# An antibody Fv against enamine/imine deaminase

We start with an antibody Fv that lies across helices and neighboring loops of an enamine/imine deaminase from Pseudomonadota. All structures here are computed, and their effects on binding are predictions that no experiment has tested.

The target: MQSIQSNLAPSAIGTYSQAIRCGNTVYLSGQIPLDPETMQLCSDEIRMQINQVFDNLAAVCEAAGGSLANLVKLTVYLTDLNHFPLVNEAMARYFAEPYPARAAIGVSALPRGAQVEIEGIMVLPANE

The starting design: VH: QVQLQESGPGLVKPSQTLSLTCSFSGFSLSSDAVYVGWIRQPSGKGLEWLAYIRQVDRKEYNPSLKSRLTISKDTSKNQVSLKITSVTAADTAVYFCARERSQKLNYWGQGTLVTVSS VL: DIQMTQSTSSLSASVGDRVTITCRASQRISRLLAWYQQKPGKAVKLLIYYASTLKSGVPSRFSGSGSGTDYTLTISSLQQEDFATYFCQQQESEHWTFGQGTKLEIK

H: and L: mark the binder's heavy and light chains, while target residues take no prefix. Numbering is sequential along each chain.

The site is rich in acidic residues. In CDR-H3, H:K104 forms salt bridges with D35 and E37, H:S102 hydrogen-bonds to Q52, and H:Q103 rests on M48. CDR-H1 meets D55, E62 and L68, while CDR-H2 covers R93 and Y94. From the light chain, L:S30 lies against E45, L:L32 against M48 and L:Y50 against C42.

We compare each variant with the incumbent, the best design so far.

## The contacts at C42, D55 and R93

The first variant pairs L:S30T with L:Y50D, and predicted affinity falls sharply. No reliable pose emerges, so we cannot follow the contacts with E45 and C42. Replacing an aromatic ring with a carboxylate beside an acidic surface is a plausible cause, but we cannot separate the two substitutions.

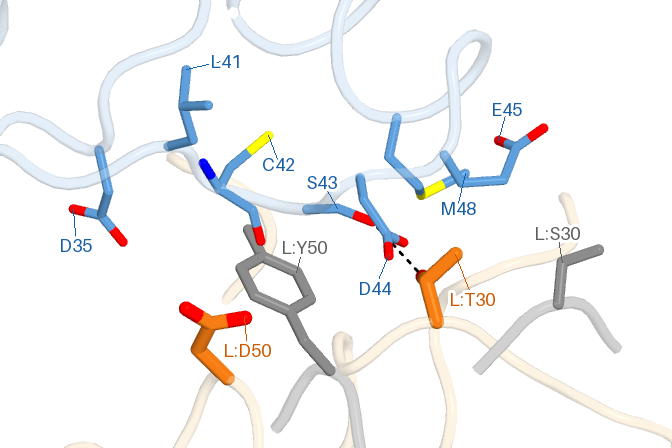
L:Y50D and L:S30T near C42 and E45, with old side chains gray, new ones orange and target residues blue. Each close-up shows one of several predicted models, with close polar atoms joined by dashes; the text counts only contacts that most of the models share.

Next, H:A33N with L:E94Q scores far below the starting design. The alanine sits against D55 and the glutamate grazes R93, but their replacements cannot be placed with confidence. Asparagine may fit poorly where alanine sat, or neutralizing the glutamate may weaken its attraction to R93.

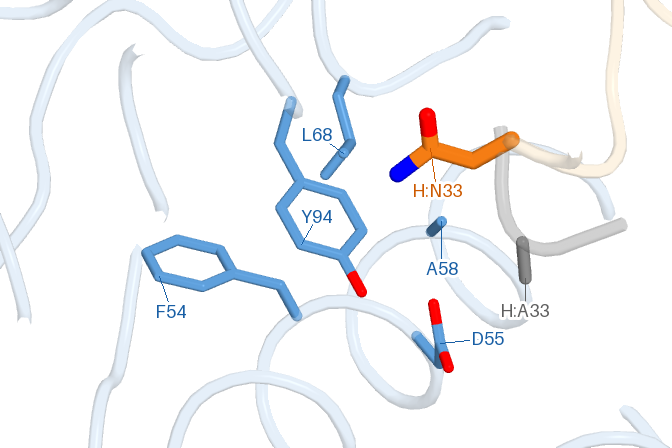
H:A33N among D55, A58, L68 and Y94.

H:R58Y, in CDR-H2, is expected to enhance affinity and becomes the incumbent. Both side chains lie against R93, but tyrosine offers an aromatic face in place of another positive charge, which probably makes it a better neighbor. Elsewhere, H:V56 settles onto Y94 and L:K55 gains a salt bridge to E37.

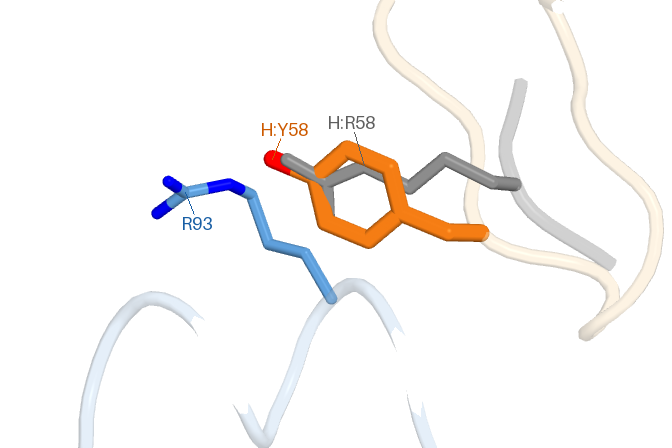
H:R58Y beside the target's R93.

## The light chain along T38 and R47

The framework substitution L:Y49H leaves predicted affinity about the same, so tyrosine stays. It skims D35, E37 and T38, whereas histidine skims only D35. Such light contacts apparently offer little to lose.

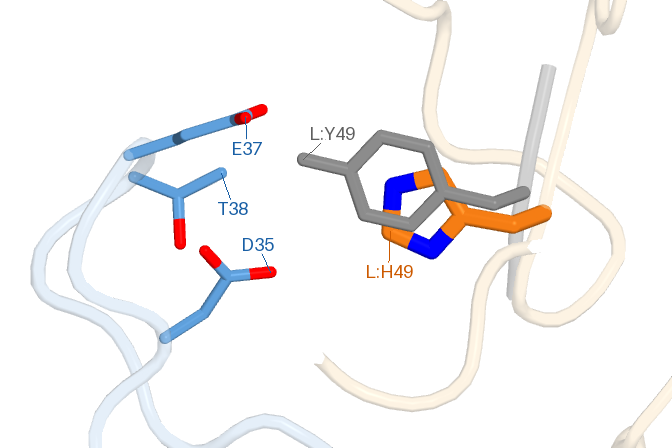
L:Y49H near D35, E37 and T38.

In CDR-L2, L:T53S scores level with the incumbent and is set aside. Either residue just reaches T38, suggesting that threonine's methyl group matters little. A new hydrogen bond from H:Q103 to Q52 brings no evident benefit.

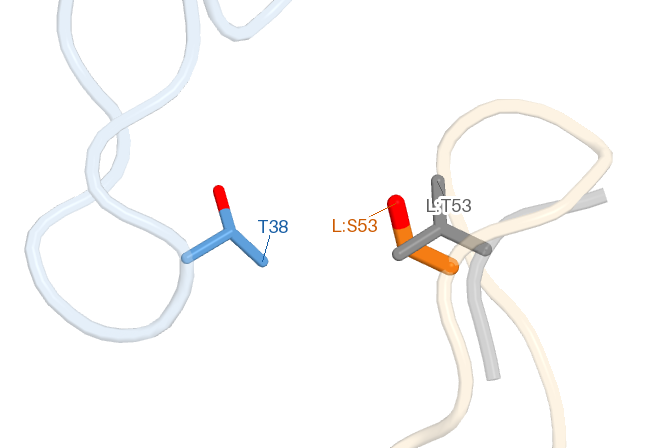
L:T53S next to T38.

With L:E92P, in CDR-L3, predicted affinity holds steady, and we keep the glutamate. Proline gives up a salt bridge to R47 and merely brushes M48, while L:E94 loses its salt bridge to R93. Meanwhile L:Y50 gains packing and a hydrogen bond with D35, which may compensate.

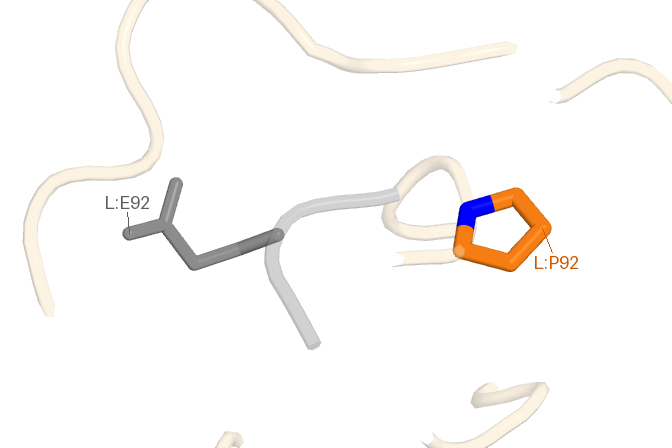
L:E92P, with the old binder superimposed on the new pose.

## The heavy chain around E62 and D55

Now take H:D32E, in CDR-H1: predicted affinity rises sharply, and it joins H:R58Y in the incumbent. Aspartate has a backbone hydrogen bond with E62, and it touches L68 and bonds to that residue's backbone. The longer glutamate trades these for packing against E62, despite their like charges. Those local contacts do not explain the gain. A subtle reseating might, since H:S102 now rests on D55 and L:Y49 on D35.

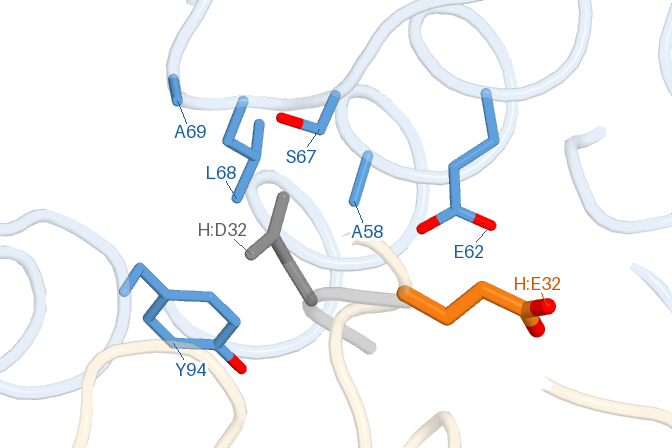
H:D32E near E62 and L68.

Combining H:Y58F with H:S102R is expected to reduce affinity greatly. In the incumbent, tyrosine lies on R93 and serine on D55, but the variant has no dependable pose. Arginine looks like a natural partner for D55, yet it may be too bulky here. The missing tyrosine hydroxyl could also contribute.

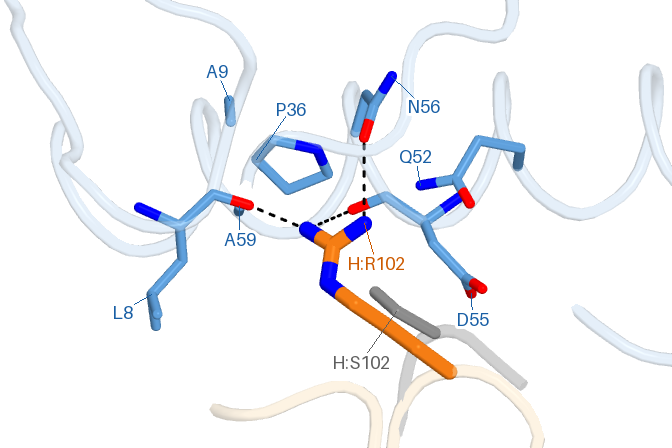
H:S102R amid L8, Q52, D55 and N56.

The variant carrying H:Y58K and H:R101K scores far below the incumbent, and its placement is uncertain. Lysine at H:58 would put positive charge back beside R93. At H:101 it preserves the charge, but may lack the reach and geometry of arginine's salt bridge to E62. Either could be responsible.

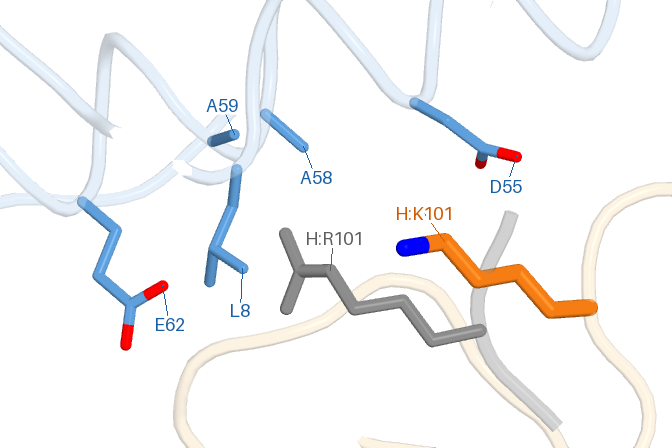
H:R101K near L8, D55 and E62.

When H:S102K comes with L:E94Q, predicted affinity falls steeply. We again have no trustworthy pose, so we reason from the incumbent. Lysine may crowd the spot where serine meets D55, and neutral glutamine cannot maintain the glutamate's salt bridge to R93. None of these paired substitutions is carried forward.

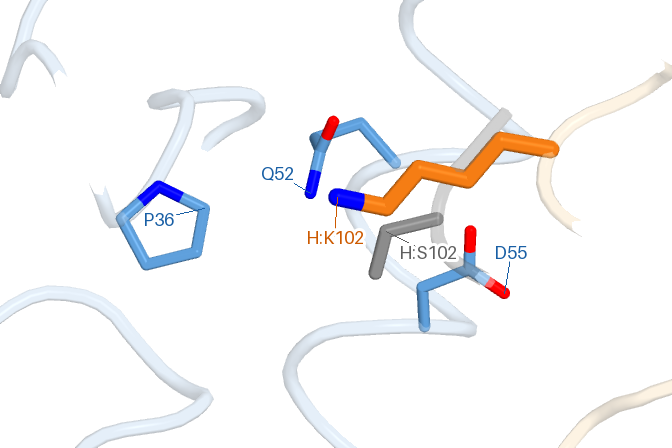
H:S102K beside P36, Q52 and D55.

H:Q103S makes no appreciable difference to predicted affinity, and glutamine stays. The shorter serine barely reaches M48, where glutamine rests, so that packing appears dispensable.

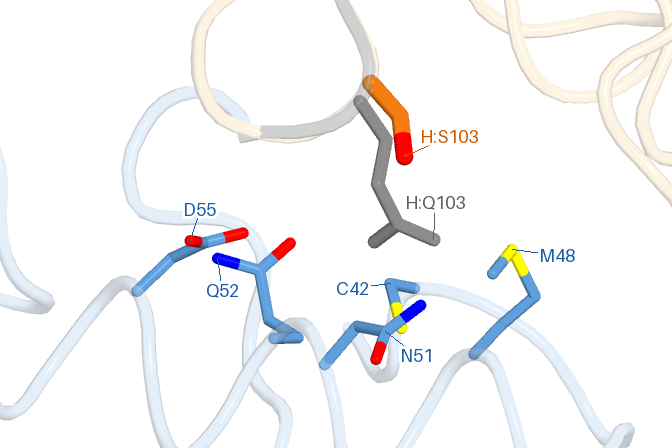
H:Q103S near M48, N51 and Q52.

Together, H:A33V and H:S102G score far below the incumbent. Valine keeps the backbone hydrogen bond to E62 and adds contacts with A58, L68 and Y94. H:Q103 also gains packing on N51, as does L:Y50 on M48. Glycine, however, only grazes Q52 and D55, and L:Y49 loses its packing on D35. Removing serine may loosen CDR-H3, or valine may wedge the surfaces out of register. Added contacts need not mean a better fit.

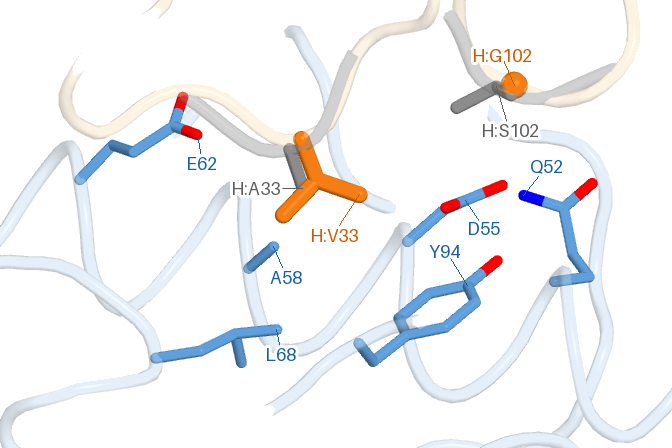
H:A33V and H:S102G with D55, A58, L68 and Y94.

## Around R93, R47 and the acidic residues nearby

H:R54N with L:E92D is expected to enhance affinity, and both enter the incumbent. Asparagine keeps the hydrogen bond to the R93 backbone while shedding arginine's positive charge and its packing on R93 and Y94. At L:92, the outgoing glutamate lies near the like-charged E45. Aspartate avoids that, retains the backbone hydrogen bond to R47 and forms a salt bridge with it. H:S102 also gains a hydrogen bond to D55. Better charge matching is a reasonable interpretation, though neither substitution can claim the credit alone.

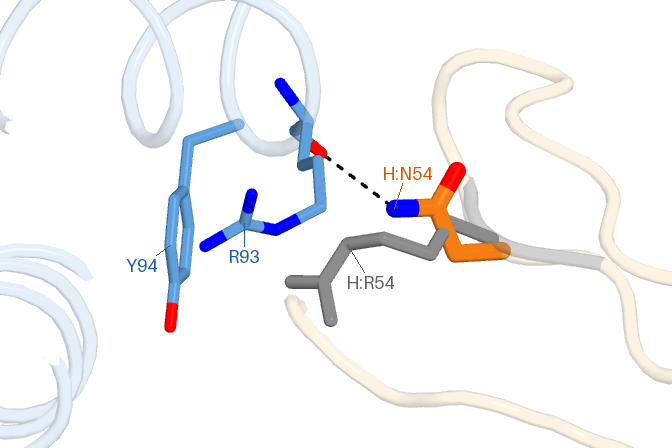
H:R54N beside R93 and Y94.

For H:S102K with L:S30D, predicted affinity falls a long way, and the incumbent stands. Lysine still touches D55, but exchanges serine's hydrogen bond there for one to the backbone of the target's L8. At L:30, where serine brushes E45, aspartate bonds to S43 but approaches the negative D44. Although H:V56 gains contact with R93, the light chain loses polar links from L:Y49 to D35, L:K55 to E37 and L:D92 to R47, the last a backbone hydrogen bond. Crowding, repulsion or both may be shifting it.

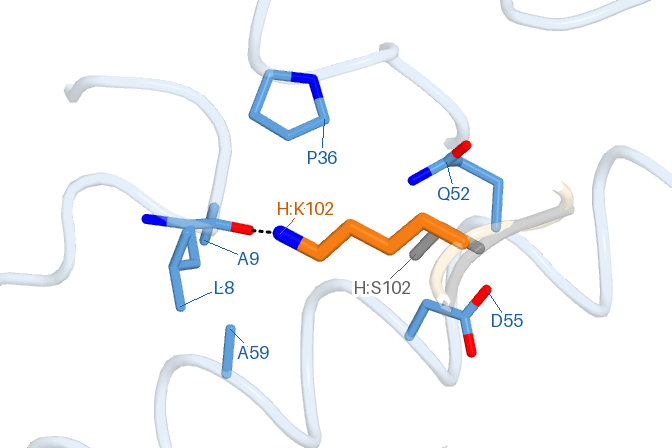
H:S102K near L8, Q52 and D55.

## The whole interface

The best design carries H:D32E, H:R54N, H:R58Y and L:E92D, and it scores far above the start in predicted affinity.

Its sequence: VH: QVQLQESGPGLVKPSQTLSLTCSFSGFSLSSEAVYVGWIRQPSGKGLEWLAYINQVDYKEYNPSLKSRLTISKDTSKNQVSLKITSVTAADTAVYFCARERSQKLNYWGQGTLVTVSS VL: DIQMTQSTSSLSASVGDRVTITCRASQRISRLLAWYQQKPGKAVKLLIYYASTLKSGVPSRFSGSGSGTDYTLTISSLQQEDFATYFCQQQDSEHWTFGQGTKLEIK

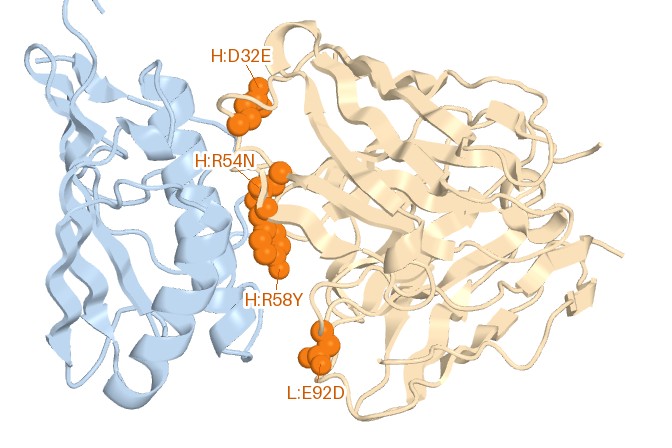
The final complex, with the target pale blue, the binder pale orange and side chains that differ from the start as orange spheres.

So what does this target want? The favored models place positive side chains at particular acids: H:R101 at E62, H:K104 at D35 and E37, and L:K55 at E37. The target's R47 and R93 are met by the acidic L:D92 and L:E94. Packing comes from H:V56 on Y94 through A96, L:L32 on M48, L:Y49 on D35 and L:Y50 on C42.

The clearest predicted preferences, each isolated by a single substitution, are glutamate at H:32 and tyrosine at H:58. Paired variants suggest a neutral hydrogen-bonding residue at H:54, a small one at H:33 and serine at H:102. There is some latitude at H:103, L:49 and L:53.

The predictions argue against positive charge at H:58, long basic side chains or glycine at H:102, and carboxylates at L:30 or L:50, though most of those warnings rest on paired substitutions. Even on this acidic surface, they favor positive charge only where the side chain fits.